Side-chain swaps in a minibinder against a helix-turn-helix protein

The target is a helix-turn-helix protein from Gammaproteobacteria, possibly one domain of the full protein.

Target sequence: MPTLRPIKPTERSAQREHLEQALANGDVTIGQAIKTIRRDWMGIPQKRMAEIAGISVGTLSSIERDSGNVTVANINRVLRVFGGYLNIRLK

Starting binder sequence: SRRMLKVMMDYLRLILYHLENALSYLDAIAKNGPPELRESARKAYKTLAKIYDTVYSMYEKAKAMREELAKLMTEEELKEEEEEEEED

All structures and binding outcomes here are predictions from computer models of the complex, not measurements.

The binder swap Glu20Asp, in helix 1, is predicted to be deleterious relative to the starting design, our initial baseline. Glu20 lies against the target's Ile7 and forms a salt bridge with its Arg12. Aspartate keeps the bridge but, being one methylene shorter, loses Ile7, which suggests that reach matters here as well as charge.

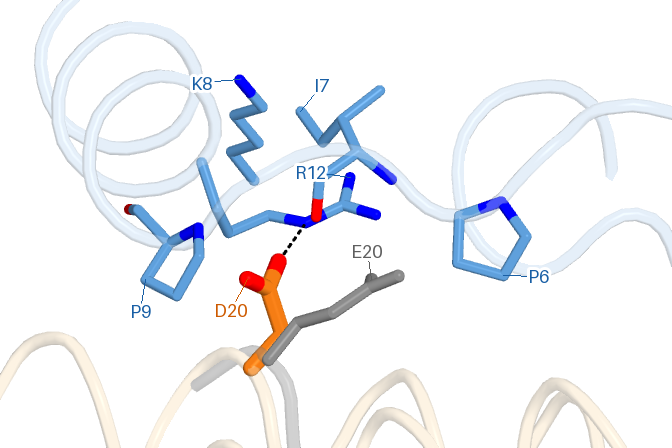
Glu20Asp near the target's Ile7 and Arg12, with the old side chain gray, the new one orange and target residues blue. Throughout, dashed lines are the polar contacts of just the one model drawn; a bond that most other predictions lack is treated as absent in the text.

Leu23Phe, also in helix 1, is predicted to be beneficial. Both side chains only graze the target's Pro9, and the binder's Asn21 loses a hydrogen bond to the target's Arg16, so the contacts do not explain the gain. This variant becomes the baseline.

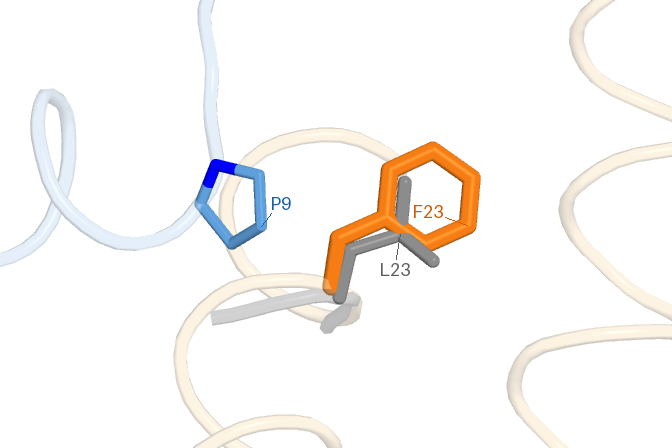
Leu23Phe beside the target's Pro9.

In helix 2, Tyr59Lys is predicted to be deleterious. Neither residue touches the target consistently, but the binder's Arg13 loses a hydrogen bond to the backbone of the target's Met42. The effect may be indirect, perhaps through the way the aromatic ring supports the binder's fold.

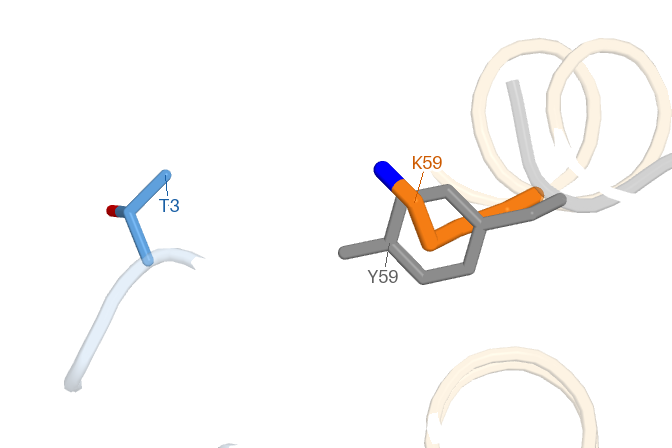
Tyr59Lys with the target's Thr3.

Glu20Gly is predicted to be strongly deleterious. Without a side chain, the position loses both its packing against the target's Ile7 and its salt bridge to Arg12. Glycine also tends to destabilize helices, which may add to the cost.

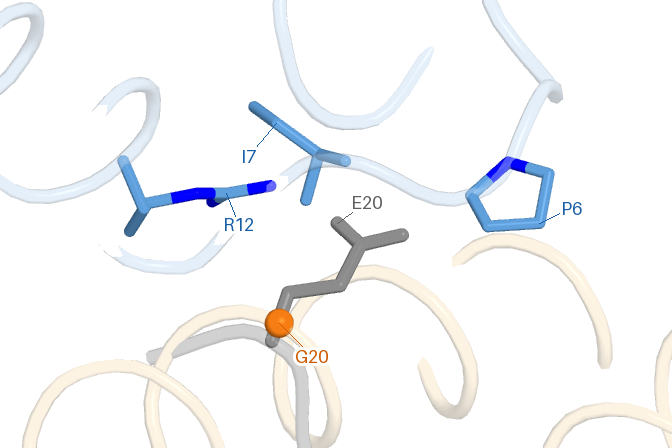
Glu20Gly with the target's Pro6, Ile7 and Arg12.

For Lys6Arg, in helix 1, the predicted effect is neutral. Lysine skims the target's Pro45 and Arg48, whereas arginine rests against its Met1 and Pro45. The swap preserves the charge, and the closer contact brings no evident advantage, so the baseline keeps lysine.

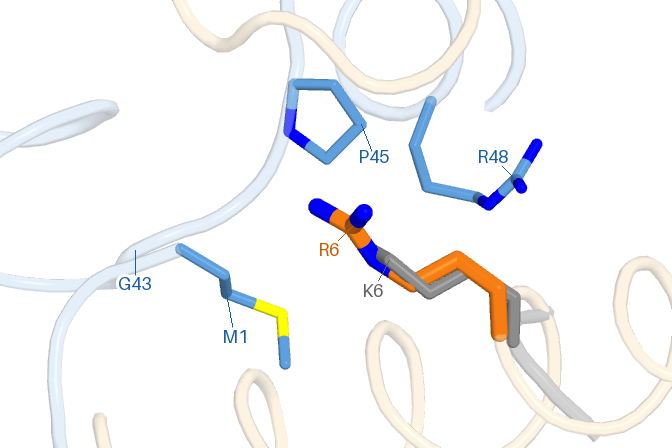
Lys6Arg among the target's Met1, Pro45 and Arg48.

Tyr56Glu, in helix 2, is likewise predicted to be neutral. The tyrosine makes only glancing contact with the target's Leu4 in this comparison, and glutamate sits more closely against it. Tolerance of such different chemistry suggests that the ring contributes little overall. The swap is not retained.

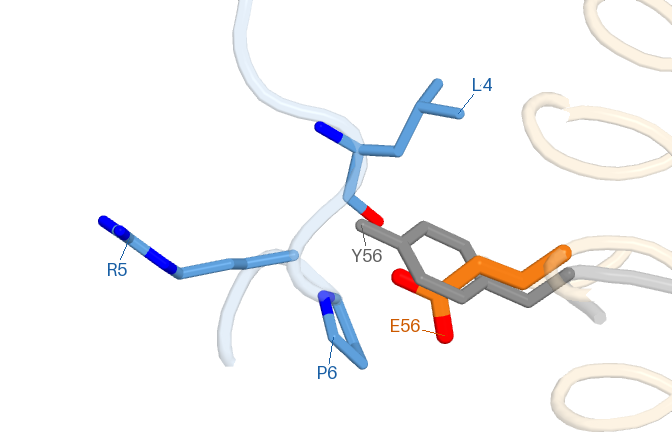
Tyr56Glu alongside the target's Leu4, Arg5 and Pro6.

Glu20Ser is predicted to be deleterious. Serine is short and uncharged, so it merely brushes the target's Ile7 and Arg12 and cannot form the salt bridge. Taken together, aspartate, glycine and serine suggest that position 20 benefits from glutamate's combination of length and negative charge.

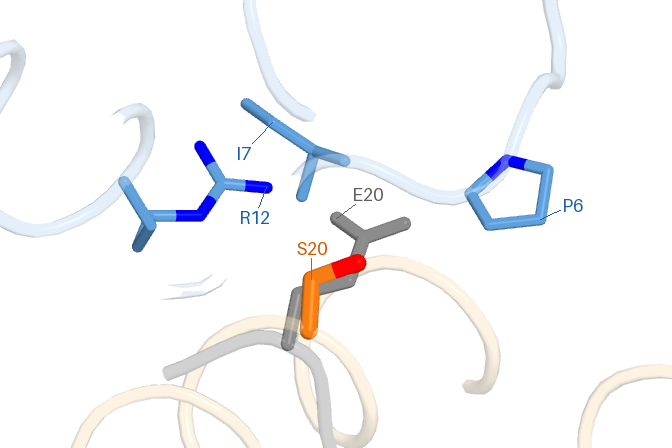
Glu20Ser near the target's Pro6, Ile7 and Arg12.

The double swap Tyr17Phe/Glu85Asp is predicted to be neutral. In helix 1, phenylalanine preserves the tyrosine's contacts with the target's Arg12, Ile37, Trp41, Met42 and Phe82. In helix 3, either acid at position 85 only just reaches the target's Pro45. The tyrosine hydroxyl therefore looks dispensable, although the paired swaps could mask each other. The baseline is unchanged.

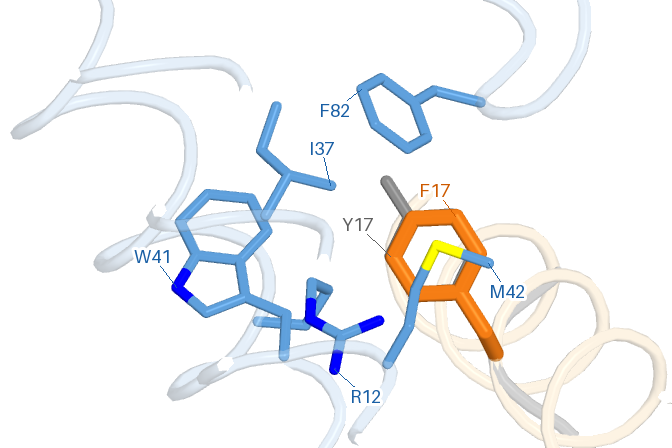
Tyr17Phe among the target's Arg12, Ile37, Trp41, Met42 and Phe82.

For Tyr17Ile, the prediction is strongly deleterious. Isoleucine still meets the target's Arg12, Trp41 and Phe82 but no longer reaches Ile37 or Met42, and the binder's Glu20 loses its contact with the target's Ile7. Hydrophobicity alone seems insufficient: a short, branched side chain probably cannot fill this largely nonpolar pocket as an aromatic ring does.

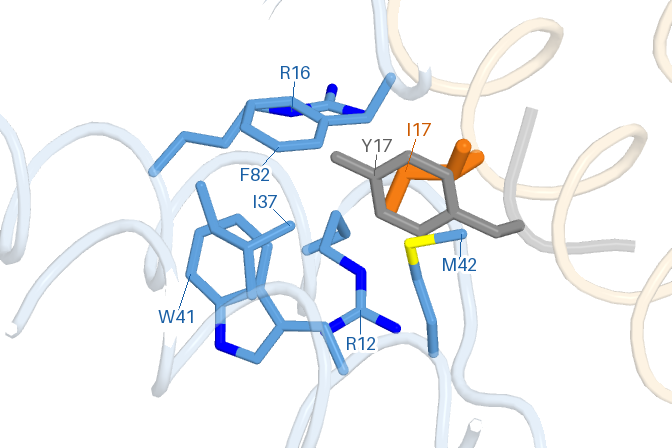
Tyr17Ile with the target's Ile37, Trp41, Met42 and Phe82.

Asp10Asn, in helix 1, is predicted to be strongly deleterious. Asp10 nestles against the target's Ile44, Pro45 and Arg48 and forms a salt bridge with that arginine. With asparagine, the model finds no reliable binding arrangement, so there are no new contacts to interpret. Because the amide is nearly the same size as the carboxylate, the lost charge is the likely cause.

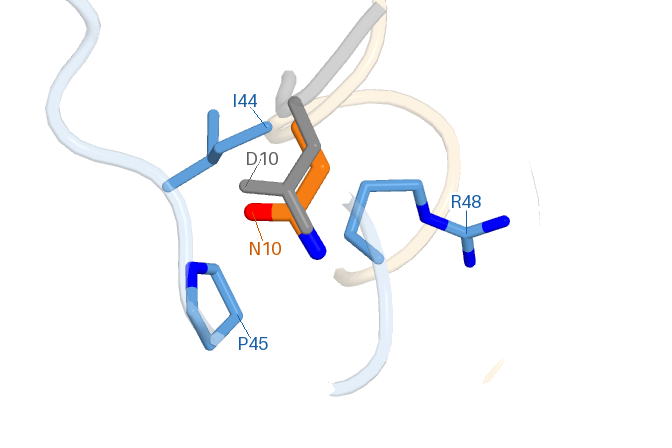
Asp10Asn beside the target's Ile44, Pro45 and Arg48.

Asp10Asn/Tyr52Phe is also predicted to be strongly deleterious, and the binder's placement is again uncertain. Besides removing the charge that pairs with the target's Arg48, this variant takes the hydroxyl from Tyr52, a helix 2 residue lying against the target's Pro6. Asp10Asn alone is enough for such an outcome, so we learn little about position 52.

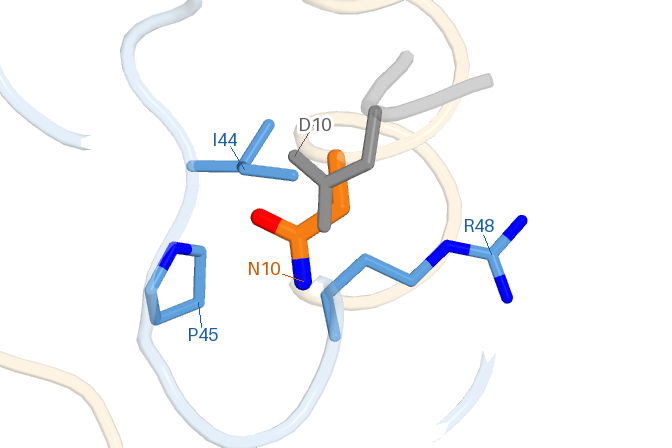
Asp10Asn, from Asp10Asn/Tyr52Phe, with the target's Ile44, Pro45 and Arg48.

The pair Asp10Met/Tyr17Asp is predicted to be strongly deleterious and yields no trustworthy model of the complex. Methionine cannot form a salt bridge with the target's Arg48, and aspartate offers a small, charged group to the pocket around the target's Ile37, Trp41 and Met42. Either change could be costly, and their effects cannot be separated.

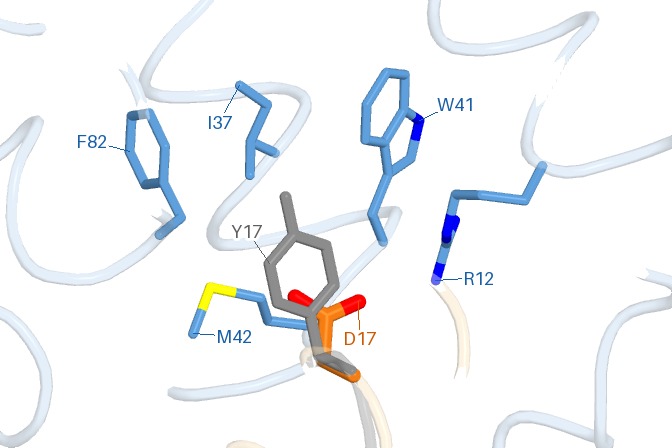
Tyr17Asp with the target's Ile37, Trp41 and Met42, with the variant laid onto the earlier design's pose.

For Tyr17Arg/Glu87Arg, the predicted effect is strongly deleterious, with no dependable bound structure. Arginine at position 17 would bring positive charge into a mostly hydrophobic site bordered by the target's Arg12. Glu87, in the binder's terminal loop, makes only light contact with the target's Arg38, Pro45, Gln46 and Val57, and reversing its charge could repel Arg38. The isoleucine result makes loss of the ring a plausible cause, but neither swap is isolated.

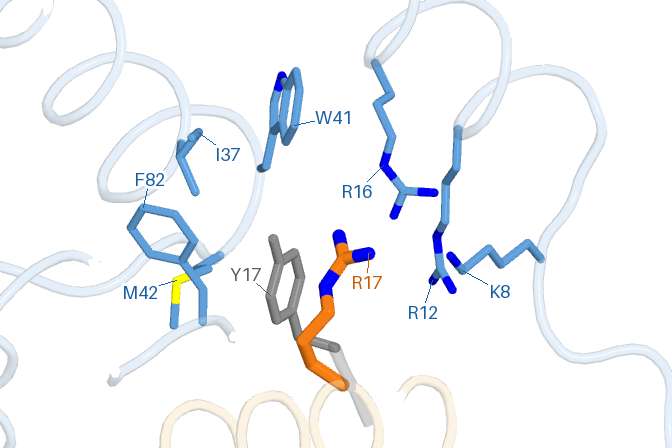
Tyr17Arg among the target's Arg12, Arg16, Trp41 and Met42.

Ser24Ala, in helix 1, is predicted to be deleterious. Serine fits against the target's Pro9 and Arg12 and hydrogen-bonds to its Arg16, while alanine only skims Pro9, Ser13 and Arg16. Although alanine generally favors helices, the hydroxyl appears to be worth more on this arginine-rich surface.

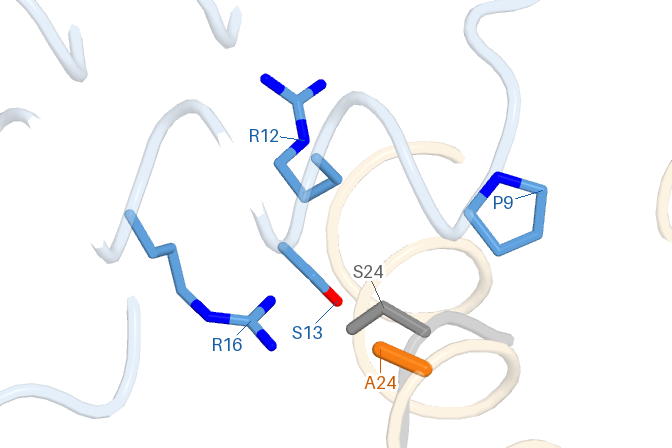
Ser24Ala near the target's Pro9, Arg12, Ser13 and Arg16.

Tyr45Phe, in helix 2, is predicted to be neutral. Both rings lie against the target's Pro9, consistent with a contact that depends on the aromatic surface and has little use for the hydroxyl. Tyrosine stays in the baseline.

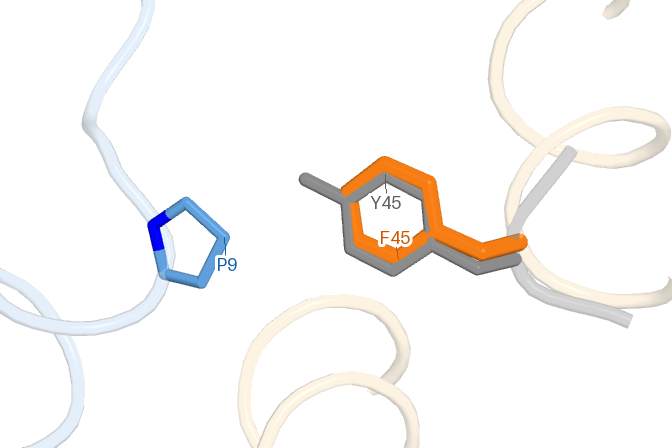
Tyr45Phe beside the target's Pro9.

Val7Ala/Glu87Asp is predicted to be beneficial. In helix 1, alanine largely gives up the valine's contact with the target's Arg48. In the terminal loop, aspartate replaces the glutamate's light contacts with a salt bridge to the target's Arg38 and packing against its Gln46, though it also approaches the like-charged Glu64. The new bridge may help, as may alanine's preference for helices, but neither swap can be credited alone. Both enter the baseline.

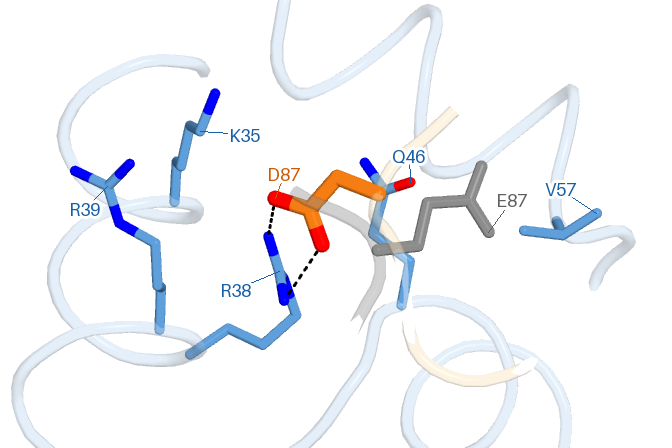
Glu87Asp with the target's Lys35, Arg38, Arg39, Gln46 and Val57.

Tyr56Ala is predicted to be beneficial. In the current baseline, Tyr56 hydrogen-bonds to the backbone of the target's Leu4 and rests against its Pro6, whereas alanine only grazes Pro2 and Leu4. Meanwhile, the binder's Glu20 and Phe23 gain contact with the target's Pro6, and its Tyr52 gains a hydrogen bond to the backbone of the target's Arg5. The small side chain may let the target's N-terminal segment settle against these neighbors, with room that the larger, neutral-in-effect glutamate might not have offered. The swap is kept.

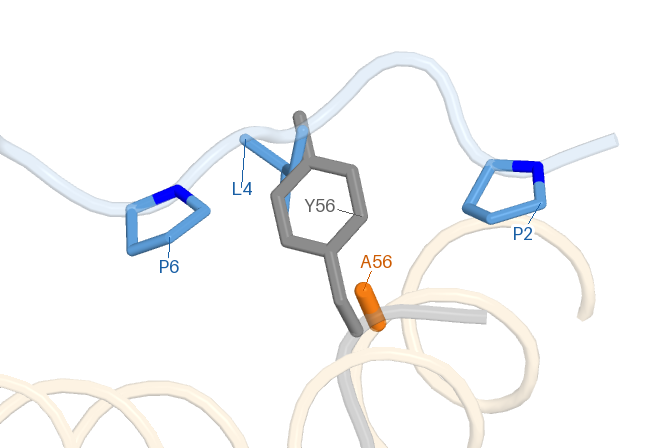
Tyr56Ala alongside the target's Pro2, Leu4 and Pro6.

The best design thus carries Val7Ala/Leu23Phe/Tyr56Ala/Glu87Asp. It is predicted to bind far better than the starting design, and its interface is modeled with confidence.

Final binder sequence: SRRMLKAMMDYLRLILYHLENAFSYLDAIAKNGPPELRESARKAYKTLAKIYDTVASMYEKAKAMREELAKLMTEEELKEEEEEEEDD

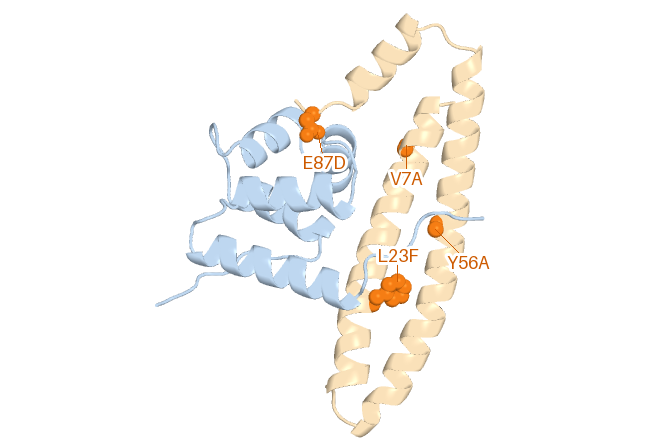
The whole final complex, with the target pale blue, the binder pale orange and the side chains that differ from the start as orange spheres.

Against this target, the predictions favor a binder whose first helix places an aromatic ring between acidic side chains. Position 17 needs tyrosine, or probably phenylalanine, to fill the pocket around the target's Ile37, Trp41 and Met42. Position 10 favors aspartate facing the target's Arg48, and position 20 favors glutamate, long enough to reach both the target's Ile7 and Arg12. A serine hydroxyl at position 24 suits the target's Arg16. The binder's Tyr11, Arg13, Leu14 and His18 also contact the target, but no swap tests their importance.

Around that core, the predictions favor phenylalanine at position 23, a small side chain at 56 and tyrosine at 59, and they accept either tyrosine or phenylalanine at 45. Alanine at 7 and aspartate at 87 are supported only as a pair. The changes to avoid are neutralizing Asp10, replacing the ring at 17 with a branched or probably a charged side chain, shortening Glu20, removing the Ser24 hydroxyl and putting lysine at 59.